# Editing a minibinder against UPF0235 protein DSOUD_2464

The target is the bacterial UPF0235 protein DSOUD_2464, or possibly one domain of it.

Target sequence: MAPWLHAAEGGVTIDLFVQPRASKNQIVGVQGDELKVRLTSPPVDGAANKLCGEYFAKLFGVAKGEVTLVAGERSRHKRLLVRGMTVDEVLRAVDIP

Starting binder sequence: NKLEELLKELADLQFKFMGKDVEKIKEEYVKKKGFSKKDLELYNNIYDEFMDKYDDKYPEDATWGSPDEKKVKKEVKEYIKKQLQ

Predicted starting complex, target first:
């Protein structure tokens, strides 16, 4: 029932809307069909992409290499592949208010 | 006033340490200046509210790129002043 979360071979994909320049790293909630996430990084080059991967890897307790950006390298609309997680595990880890 | 000055100083730290350990840096600064966690939360809420509105208002400037950070910081400080009135 989460439009931002899809089962994939070996894990899940997560559809994100990324807001850079934020006061803190934080999942804000659902925006349209995407999970809105605030990141403290500047909106340049690969900084937000790197922080995005690190944030979710830590949130899920997986190695950084298990989180890869599969779409949206230069866009606020990003797709991550997270290996080693099930849909249910992600839903439990992501605490949407 | 002293609260307004603090919040503007937090904006300076936010832009200076963007993408680094800025949350901890701001926390330590607020404590050092004798203000509270609630004062930091006030800053964070005002700042994030501004950035939400900024993204809606100027999509080209809010795109993935290198916008004019001096302009954004100036507008944040003006917004802080307005919210404290």
């Amino acid at each position: 029932m989460a439009p931002w979360l899809h089962a994939a071979e070996g894990g899940v994909t997560i559809d994100l809307f990324v807001q850079p320049r934020a006061s803190k790293n934080q999942i804000v909630g659902v925006q349209g069909d995407e999970l809105k996430v605030r990141l403290t990084s500047p909106p340049v080059d690969g900084a937000a992409n790197k922080l995005c991967g690190e944030y979710f890897a830590k949130l899920f307790g997986v190695a950084k290499g298990e989180v890869t950006l599969v779409a949206g390298e230069r866009s606020r609309h990003k797709r991550l592949l997270v290996r080693g997680m099930t849909v249910d595990e992600v839903l439990r880890a992501v605490d949407i208010p | 006033n002293k609260l307004e000055e603090l919040l503007k100083e937090l904006a300076d730290l936010q832009f200076k340490f963007m993408g680094k350990d800025v949350e901890k840096i701001k926390e330590e600064y607020v404590k050092k200046k004798g203000f509270s966690k609630k004062d930091l939360e006030l800053y964070n809420n005002i700042y994030d509210e501004f950035m939400d509105k900024y993204d809606d208002k100027y999509p080209e400037d809010a795109t993935w790129g290198s916008p004019d950070e001096k302009k954004v910081k100036k507008e944040v400080k003006e917004y802080i002043k307005k919210q404290l009135q």

All structures and binding changes described here are computed predictions rather than experimental observations.

## 1. Asp52Val

Asp52, in binder helix 3, hydrogen-bonds to target Gln19 and forms salt bridges with Lys36 and Arg38. The predicted consequence of Asp52Val for complex formation is essentially none. Valine only grazes Gln19 and Arg38, so these polar contacts appear dispensable. The starting design remains the running best.

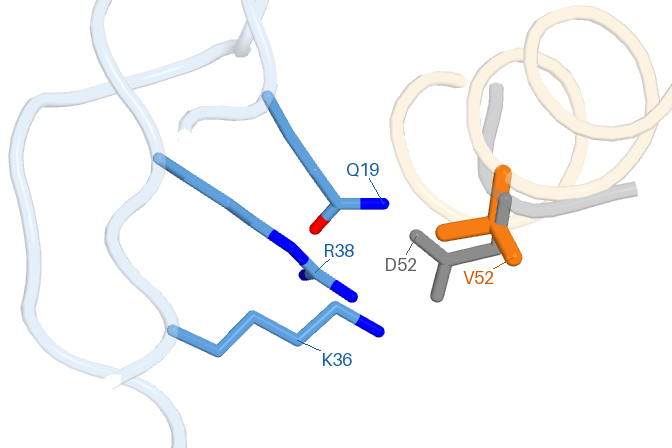
Asp52Val beside target Gln19, Lys36 and Arg38, with the old side chain gray, the new one orange and target residues blue. In every panel, a dashed line is a polar contact in that particular model; some don't hold up in repeat predictions, and the text doesn't count them.

## 2. Asp52Glu + Ser66Gly

Binder Asp52 faces target Gln19, Lys36 and Arg38, while loop residue Ser66 has no steady target contact. The variant is predicted to leave the binder about as able to bind, and is set aside. Glu52 keeps the salt bridges but loses the Gln19 hydrogen bond, and Gly66 brushes target Pro43 and Val44. A longer acid apparently adds little here.

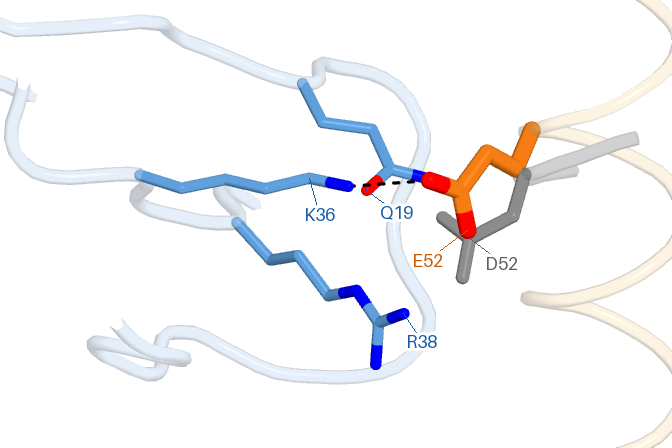
Asp52Glu with target Gln19, Lys36 and Arg38.

## 3. Lys26Phe

Lys26, in binder helix 2, hydrogen-bonds to the backbone of target Ser23. Relative to the running best, Lys26Phe is predicted to be detrimental to binding. Phenylalanine makes no lasting target contact, and binder Gln14, Val22 and Glu23 lose contacts with target Ala22, Thr40 and Lys24, respectively. The rigid ring may disturb how this side of the binder sits.

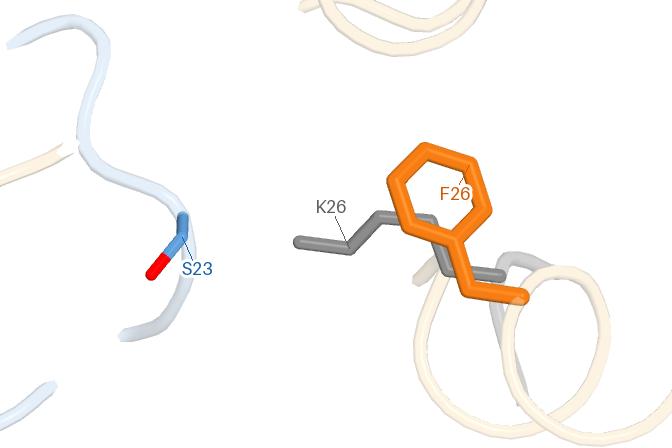
Lys26Phe with target Ser23.

## 4. Lys26Leu

The same binder lysine, bonded to the target's Ser23 backbone, becomes leucine. The computed effect on complex formation is negligible, and Lys26 stays. Leucine only skims Ser23. Binder Asn44 gains a hydrogen bond to that serine, while Asp48 loses its salt bridge to target Arg38. Since leucine also lacks lysine's hydrogen bond, phenylalanine's cost more likely comes from its bulk or shape.

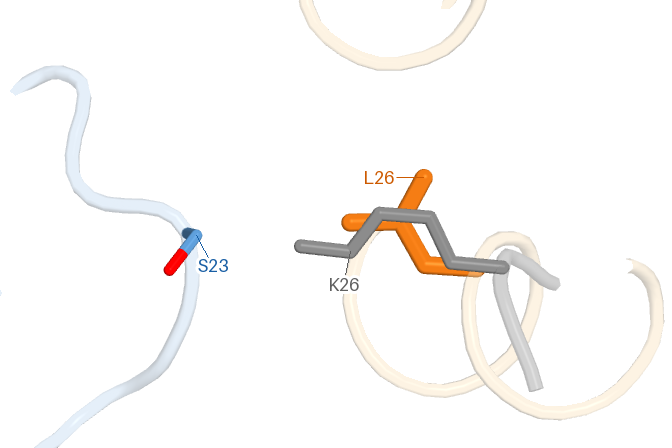
Lys26Leu with target Ser23.

## 5. Ser66Glu + Glu69Asp

Binder Ser66 has no steady partner, and Glu69, in helix 5, forms a salt bridge with target Arg21. The variant is expected to bind about as well as the running best and is not kept. Glu66 finds no partner either, and Asp69 preserves the bridge, suggesting that either acid can reach this flexible arginine.

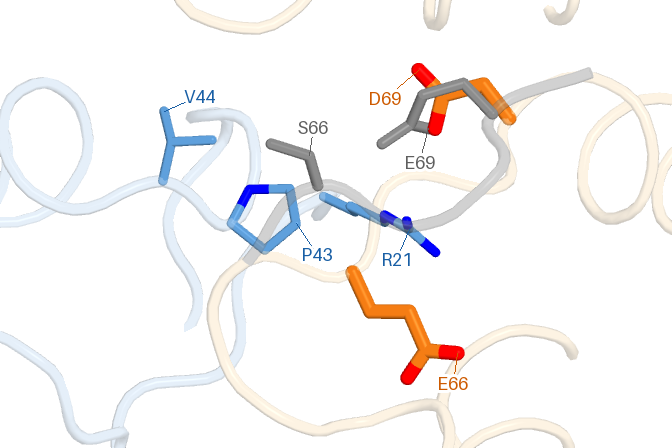
Glu69Asp and Ser66Glu with target Arg21, Pro43 and Val44.

## 6. Asp55Pro

Asp55, in binder helix 3, hydrogen-bonds to target Gln19 and rests against Arg76 in a salt bridge. Asp55Pro is predicted to be neutral for binding, leaving the running best unchanged. Proline makes no steady contact, and binder Trp64 loses touch with target Val18, Ala48 and Ser75. Although proline often disrupts helices, it is tolerated, so the aspartate seems to contribute little overall.

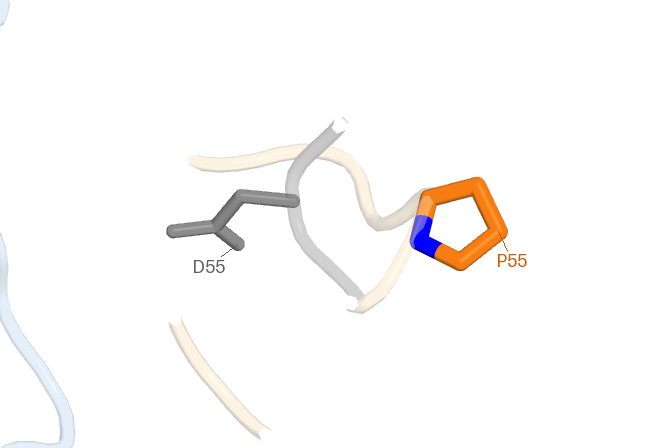
Asp55Pro, with the old binder laid onto the new pose and no target residue close enough to draw.

## 7. Gln14Arg + Ser66Tyr

Gln14, in binder helix 1, hydrogen-bonds to the backbone of target Ala22, while binder Ser66 lacks a steady contact. The predicted consequence for complex formation is a large loss. The binder cannot be placed reliably, so new contacts are unknown. Arginine may be poorly suited to this basic target surface, or tyrosine may crowd the loop; the pair does not separate these possibilities.

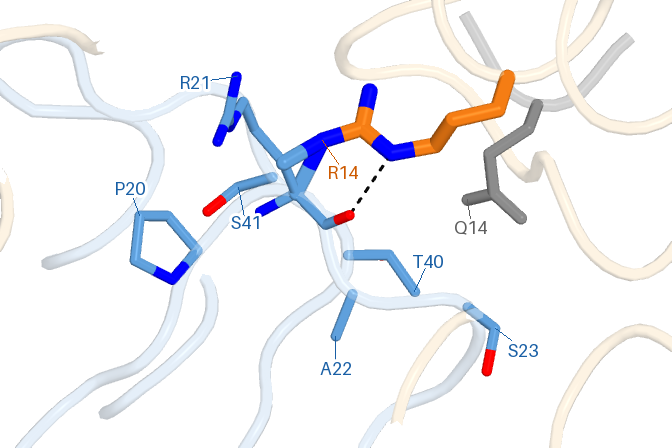
Gln14Arg with target Pro20, Arg21, Ala22, Ser23, Thr40 and Ser41.

## 8. Asp48Lys + Gly65Leu

Asp48, in binder helix 3, hydrogen-bonds to the side chain and backbone of target Ser23 and forms a salt bridge with Arg38. Binder loop residue Gly65 bonds backbone to backbone with target Pro43. The variant is predicted to be far less able to bind, and no trustworthy arrangement emerges. Lysine could repel Arg38, and leucine could obstruct the close backbone approach that glycine permits.

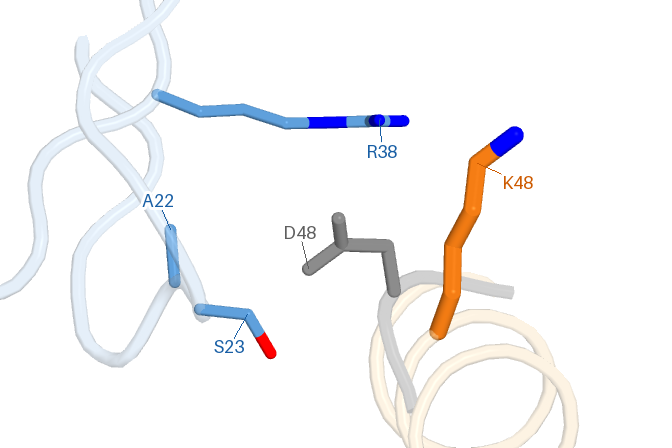
Asp48Lys with target Ala22, Ser23 and Arg38.

## 9. Met18Tyr + Val22Ile

Binder loop residue Met18 lies against target Arg21, Ser41 and Pro42, and Val22, in helix 2, meets Thr40. Together the edits are predicted to be detrimental to binding. Ile22 still meets Thr40, but Tyr18 retains only Pro42. A flexible methionine may fit between the target loops better than a flat ring, though isoleucine's extra bulk could also contribute.

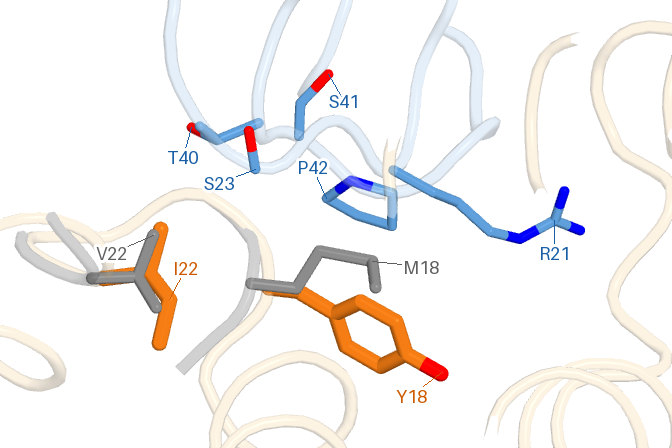
Met18Tyr and Val22Ile with target Arg21, Ser23, Thr40, Ser41 and Pro42.

## 10. Glu23Asp + Asp48Asn

Glu23, in binder helix 2, touches target Lys24 and hydrogen-bonds to the Asn25 backbone; binder Asp48 links target Ser23 and Arg38. The computed result is a large loss of binding, with the binder's placement uncertain. Both edits are chemically modest, but one shortens the reach toward Asn25 and the other removes a charge beside Arg38. Either could matter.

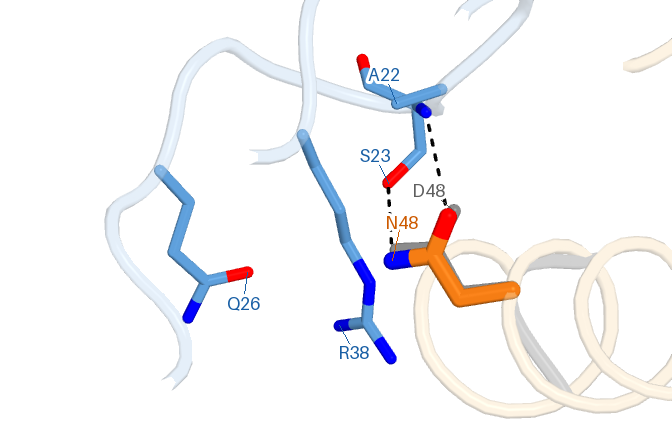
Asp48Asn with target Ala22, Ser23, Gln26 and Arg38.

## 11. Asp55Gly + Pro67Tyr

Binder Asp55 engages target Gln19 and Arg76, while loop residue Pro67 just brushes Arg21. The variant is expected to leave binding about the same and is not adopted. Gly55 hardly reaches Arg76, whereas Tyr67 settles against Arg21. Gains and losses may cancel, but the result also agrees with Asp55Pro in suggesting that this aspartate is dispensable.

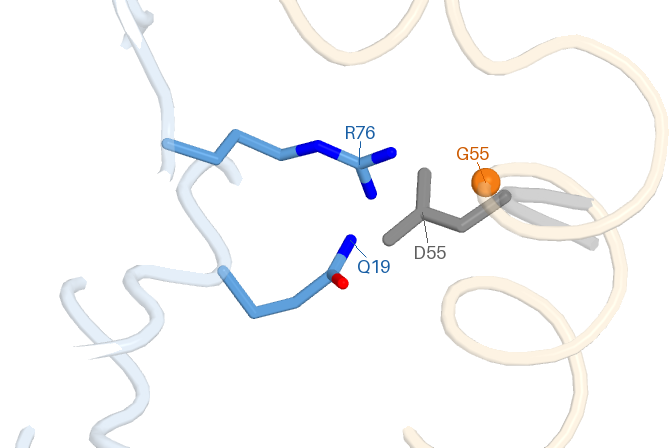
Asp55Gly with target Gln19 and Arg76.

## 12. Asp48Glu + Asp55Ser

In binder helix 3, Asp48 holds target Ser23 and Arg38, and Asp55 contacts Gln19 and Arg76. The pair of edits is predicted to weaken binding. Glu48 retains the aspartate's interactions and Ser55 hydrogen-bonds to Arg76, so the contacts offer no clear explanation. Given that position 55 tolerates proline and glycine, the longer acid at 48 is a plausible but unproven cause.

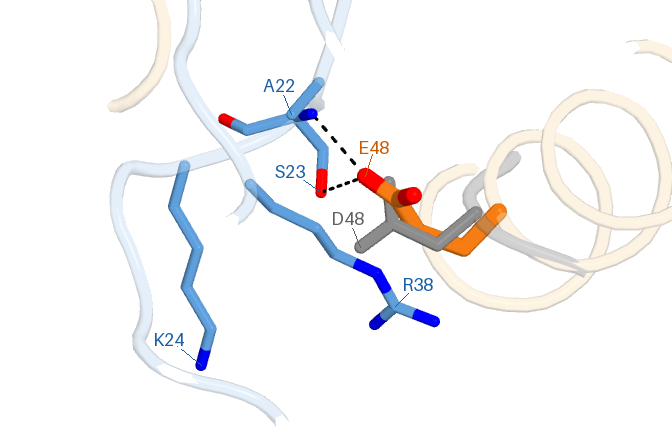
Asp48Glu with target Ala22, Ser23, Lys24 and Arg38.

## 13. Tyr29Phe + Thr63Val

Neither Tyr29, in binder helix 2, nor Thr63, in helix 4, has a steady target contact. The predicted consequence for complex formation is a gain, and this variant becomes the running best.

Phe29 remains without a partner, while Val63 lightly touches target Pro43, Val44, Arg74 and Arg76. Binder Ala62 now rests against Arg76, and Asp55 exchanges its bonds to Gln19 and Arg76 for a salt bridge with Arg21. Each edit removes a hydroxyl, which may improve packing within the binder or around helix 4, but neither can be credited alone.

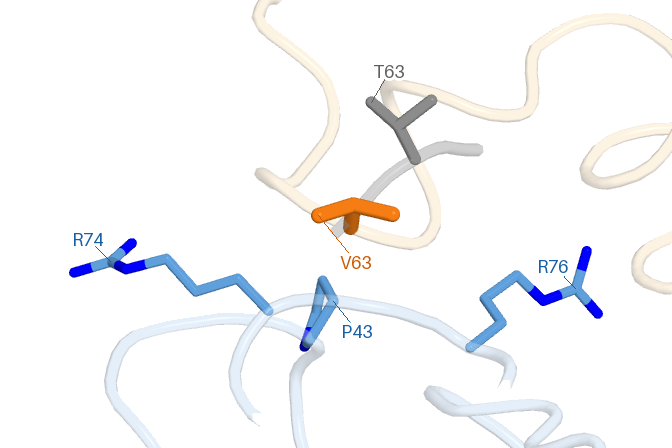
Thr63Val with target Pro43, Arg74 and Arg76.

## 14. Asp55Asn

In the running best, binder Asp55 forms a salt bridge with target Arg21. Asp55Asn is predicted to leave the binder better able to bind, and is carried forward.

Asn55 hydrogen-bonds to target Gln19, Arg21 and the Pro20 backbone, lies against Pro20, and bonds to Arg76 through its own backbone. Binder Asp52 trades its Gln19 hydrogen bond for simple contact. An amide can donate as well as accept hydrogen bonds, which probably suits this site better than a carboxylate. It would also explain why merely removing the acid brings no gain.

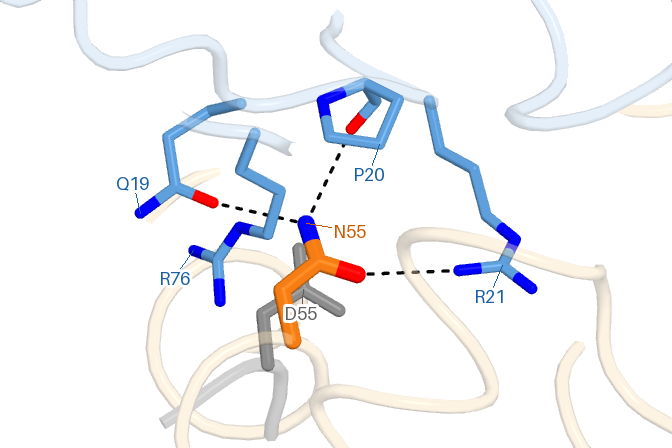
Asp55Asn with target Gln19, Pro20, Arg21 and Arg76.

## 15. Asp56Gln + Gly65Ile

Asp56, in binder helix 3, now forms a salt bridge with target Arg76, and Gly65 sits lightly against Arg21, Pro43 and Val44. The edits are predicted to be strongly detrimental to binding. Gln56 has no steady partner, Ile65 only grazes Val44, and binder Asn55 loses its Gln19 bond and its packing against Pro20. The missing charge, a branched side chain in the loop, or both may be responsible.

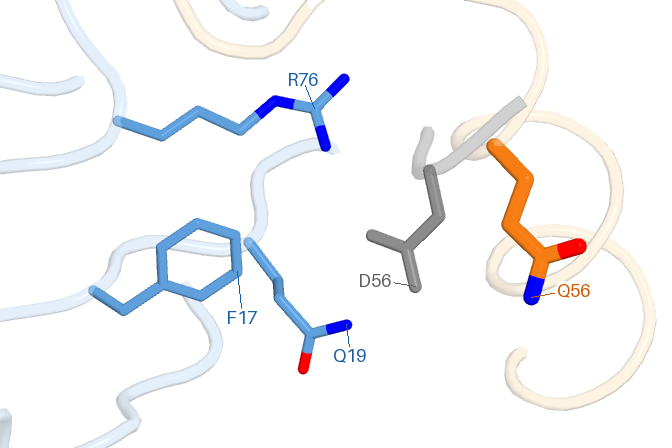
Asp56Gln with target Phe17, Gln19 and Arg76.

## 16. Asp48Ala + Ala62Lys

Binder Asp48 engages target Ser23 and Arg38, and Ala62, in helix 4, nestles against Pro20 and Arg76. The computed consequence for complex formation is a large loss. Neither new residue holds a contact, and binder Asn55 loses its bonds to Gln19 and Pro20. Alanine cannot supply the aspartate's polar interactions, while lysine brings length and positive charge near Arg76, so both edits are suspect.

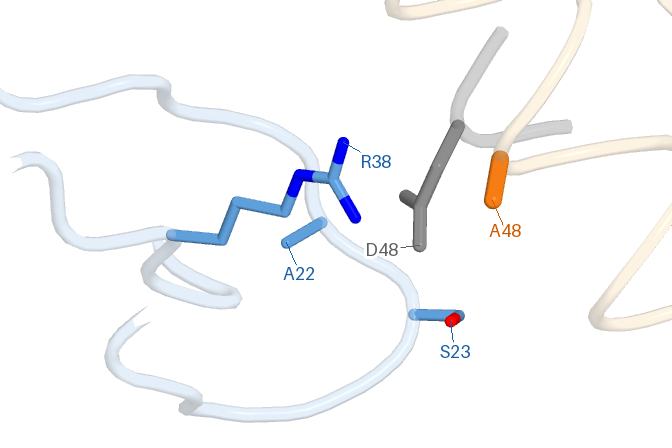
Asp48Ala with target Ala22, Ser23 and Arg38.

## 17. Met18Asp + Asn55Tyr

Binder Met18 touches target Arg21 and Pro42, and Asn55 hydrogen-bonds with Gln19, Pro20, Arg21 and Arg76. The variant is expected to be less able to bind. Asp18 only skims Ser41 and Pro42, and Tyr55 leans on Gln19 and Pro20 without hydrogen bonds. Binder Tyr47 and Met51 also stop packing against Arg21. Lost nonpolar contact and lost polar bonds probably share the cost.

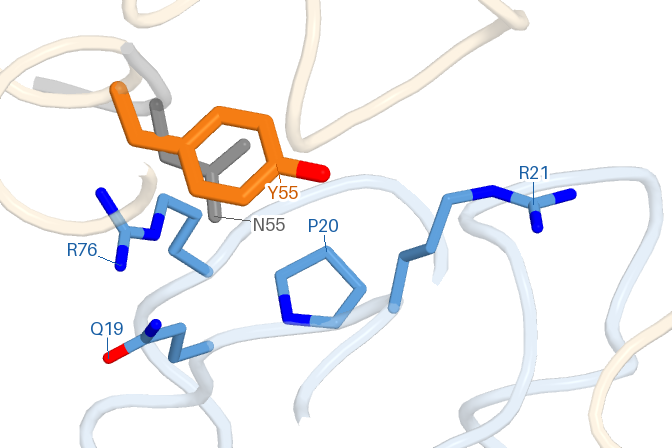
Asn55Tyr with target Gln19, Pro20, Arg21 and Arg76.

## 18. Leu7Phe + Asn45Asp

Leu7, in binder helix 1, and Asn45, in helix 3, have no steady target contacts. The edits are predicted to benefit binding, making this the new running best. Neither new residue engages the target, although binder Gly65 regains its backbone hydrogen bond with target Pro43. The contacts do not explain the gain well. Firmer internal packing from phenylalanine, or added negative charge near a basic target, might help indirectly.

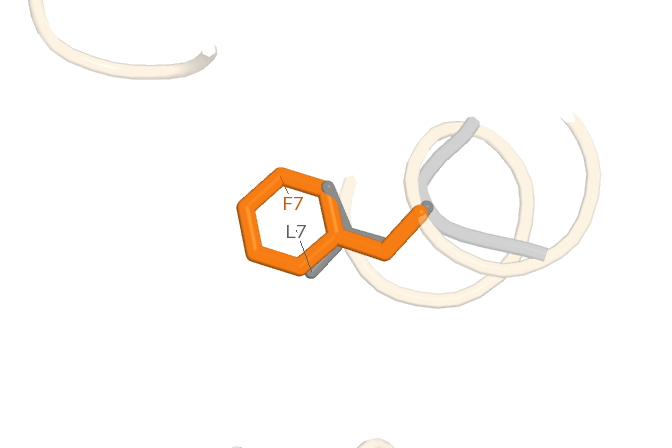
Leu7Phe, with no target residue close enough to draw.

## 19. Gln14Glu + Asp48Tyr

Binder Gln14 bonds to the backbone of target Ala22, and Asp48 holds Ser23 and Arg38. The predicted consequence for complex formation is a large loss, with no dependable binding geometry. Glutamate lacks glutamine's hydrogen-bond donor, and tyrosine replaces a compact acid with a bulky neutral ring. Either could unsettle the grip on this target loop.

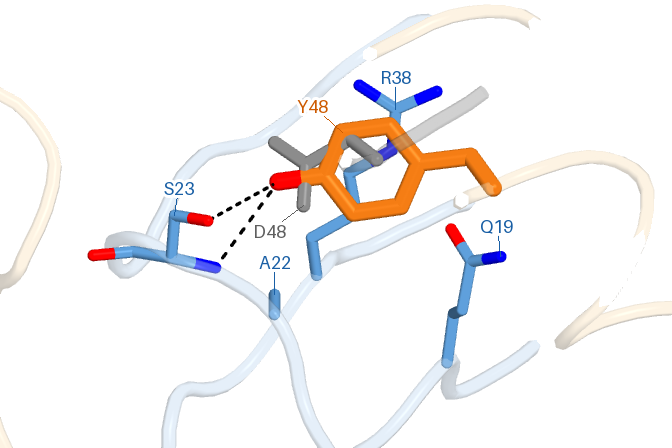
Asp48Tyr with target Gln19, Ala22, Ser23 and Arg38.

## The final design

The overall best is variant 18, carrying Leu7Phe + Tyr29Phe + Asn45Asp + Asp55Asn + Thr63Val. It is predicted to bind far better than the starting design, and its interface is modelled with confidence.

Final binder sequence: NKLEELFKELADLQFKFMGKDVEKIKEEFVKKKGFSKKDLELYNDIYDEFMDKYNDKYPEDAVWGSPDEKKVKKEVKEYIKKQLQ

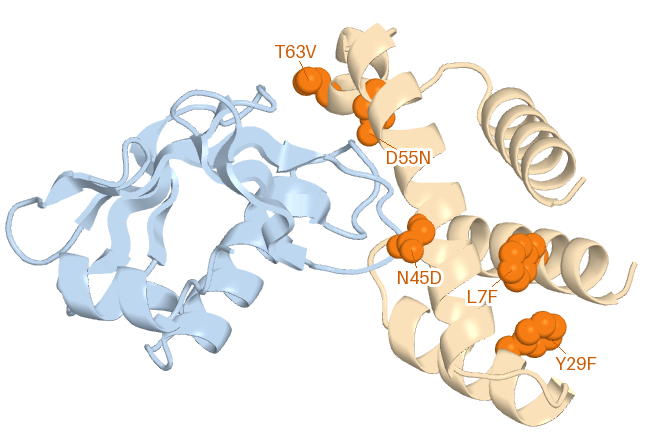
The whole final complex, with the target pale blue, the binder pale orange and side chains that differ from the start as orange spheres.

## What this target wants from a binder

The predictions favor an acidic, hydrogen-bonding face around the target's Pro20 to Asn25 loop and the nearby Gln19, Arg38 and Arg76. The clearest preference is for asparagine at binder position 55, the only improvement isolated by a single edit. A short acid appears best at 48, beside target Ser23 and Arg38: every variant replacing it fares worse, though each carries a second edit. Paired edits likewise support keeping binder Gln14 at target Ala22, Glu23 at Asn25 and Asp56 at Arg76.

For packing, the predictions favor flexible Met18 against target Arg21 and Pro42, small Ala62 beside Pro20 and Arg76, and Gly65 close to Pro43. Binder Val63 and Trp64 meet target Arg74 in the final model, and Tyr47 and Met51 meet Arg21, though the aromatic pair and Met51 are untested. Binder Phe7, Phe29 and Asp45 accompany gains without steady target contacts.

Binder position 52 is tolerant despite its salt bridges, and 69 accepts either acid. The predictions argue against phenylalanine at 26 and, less directly, against bulk at 65, a ring or acid at 18, and positive charge at 14, 48 or 62.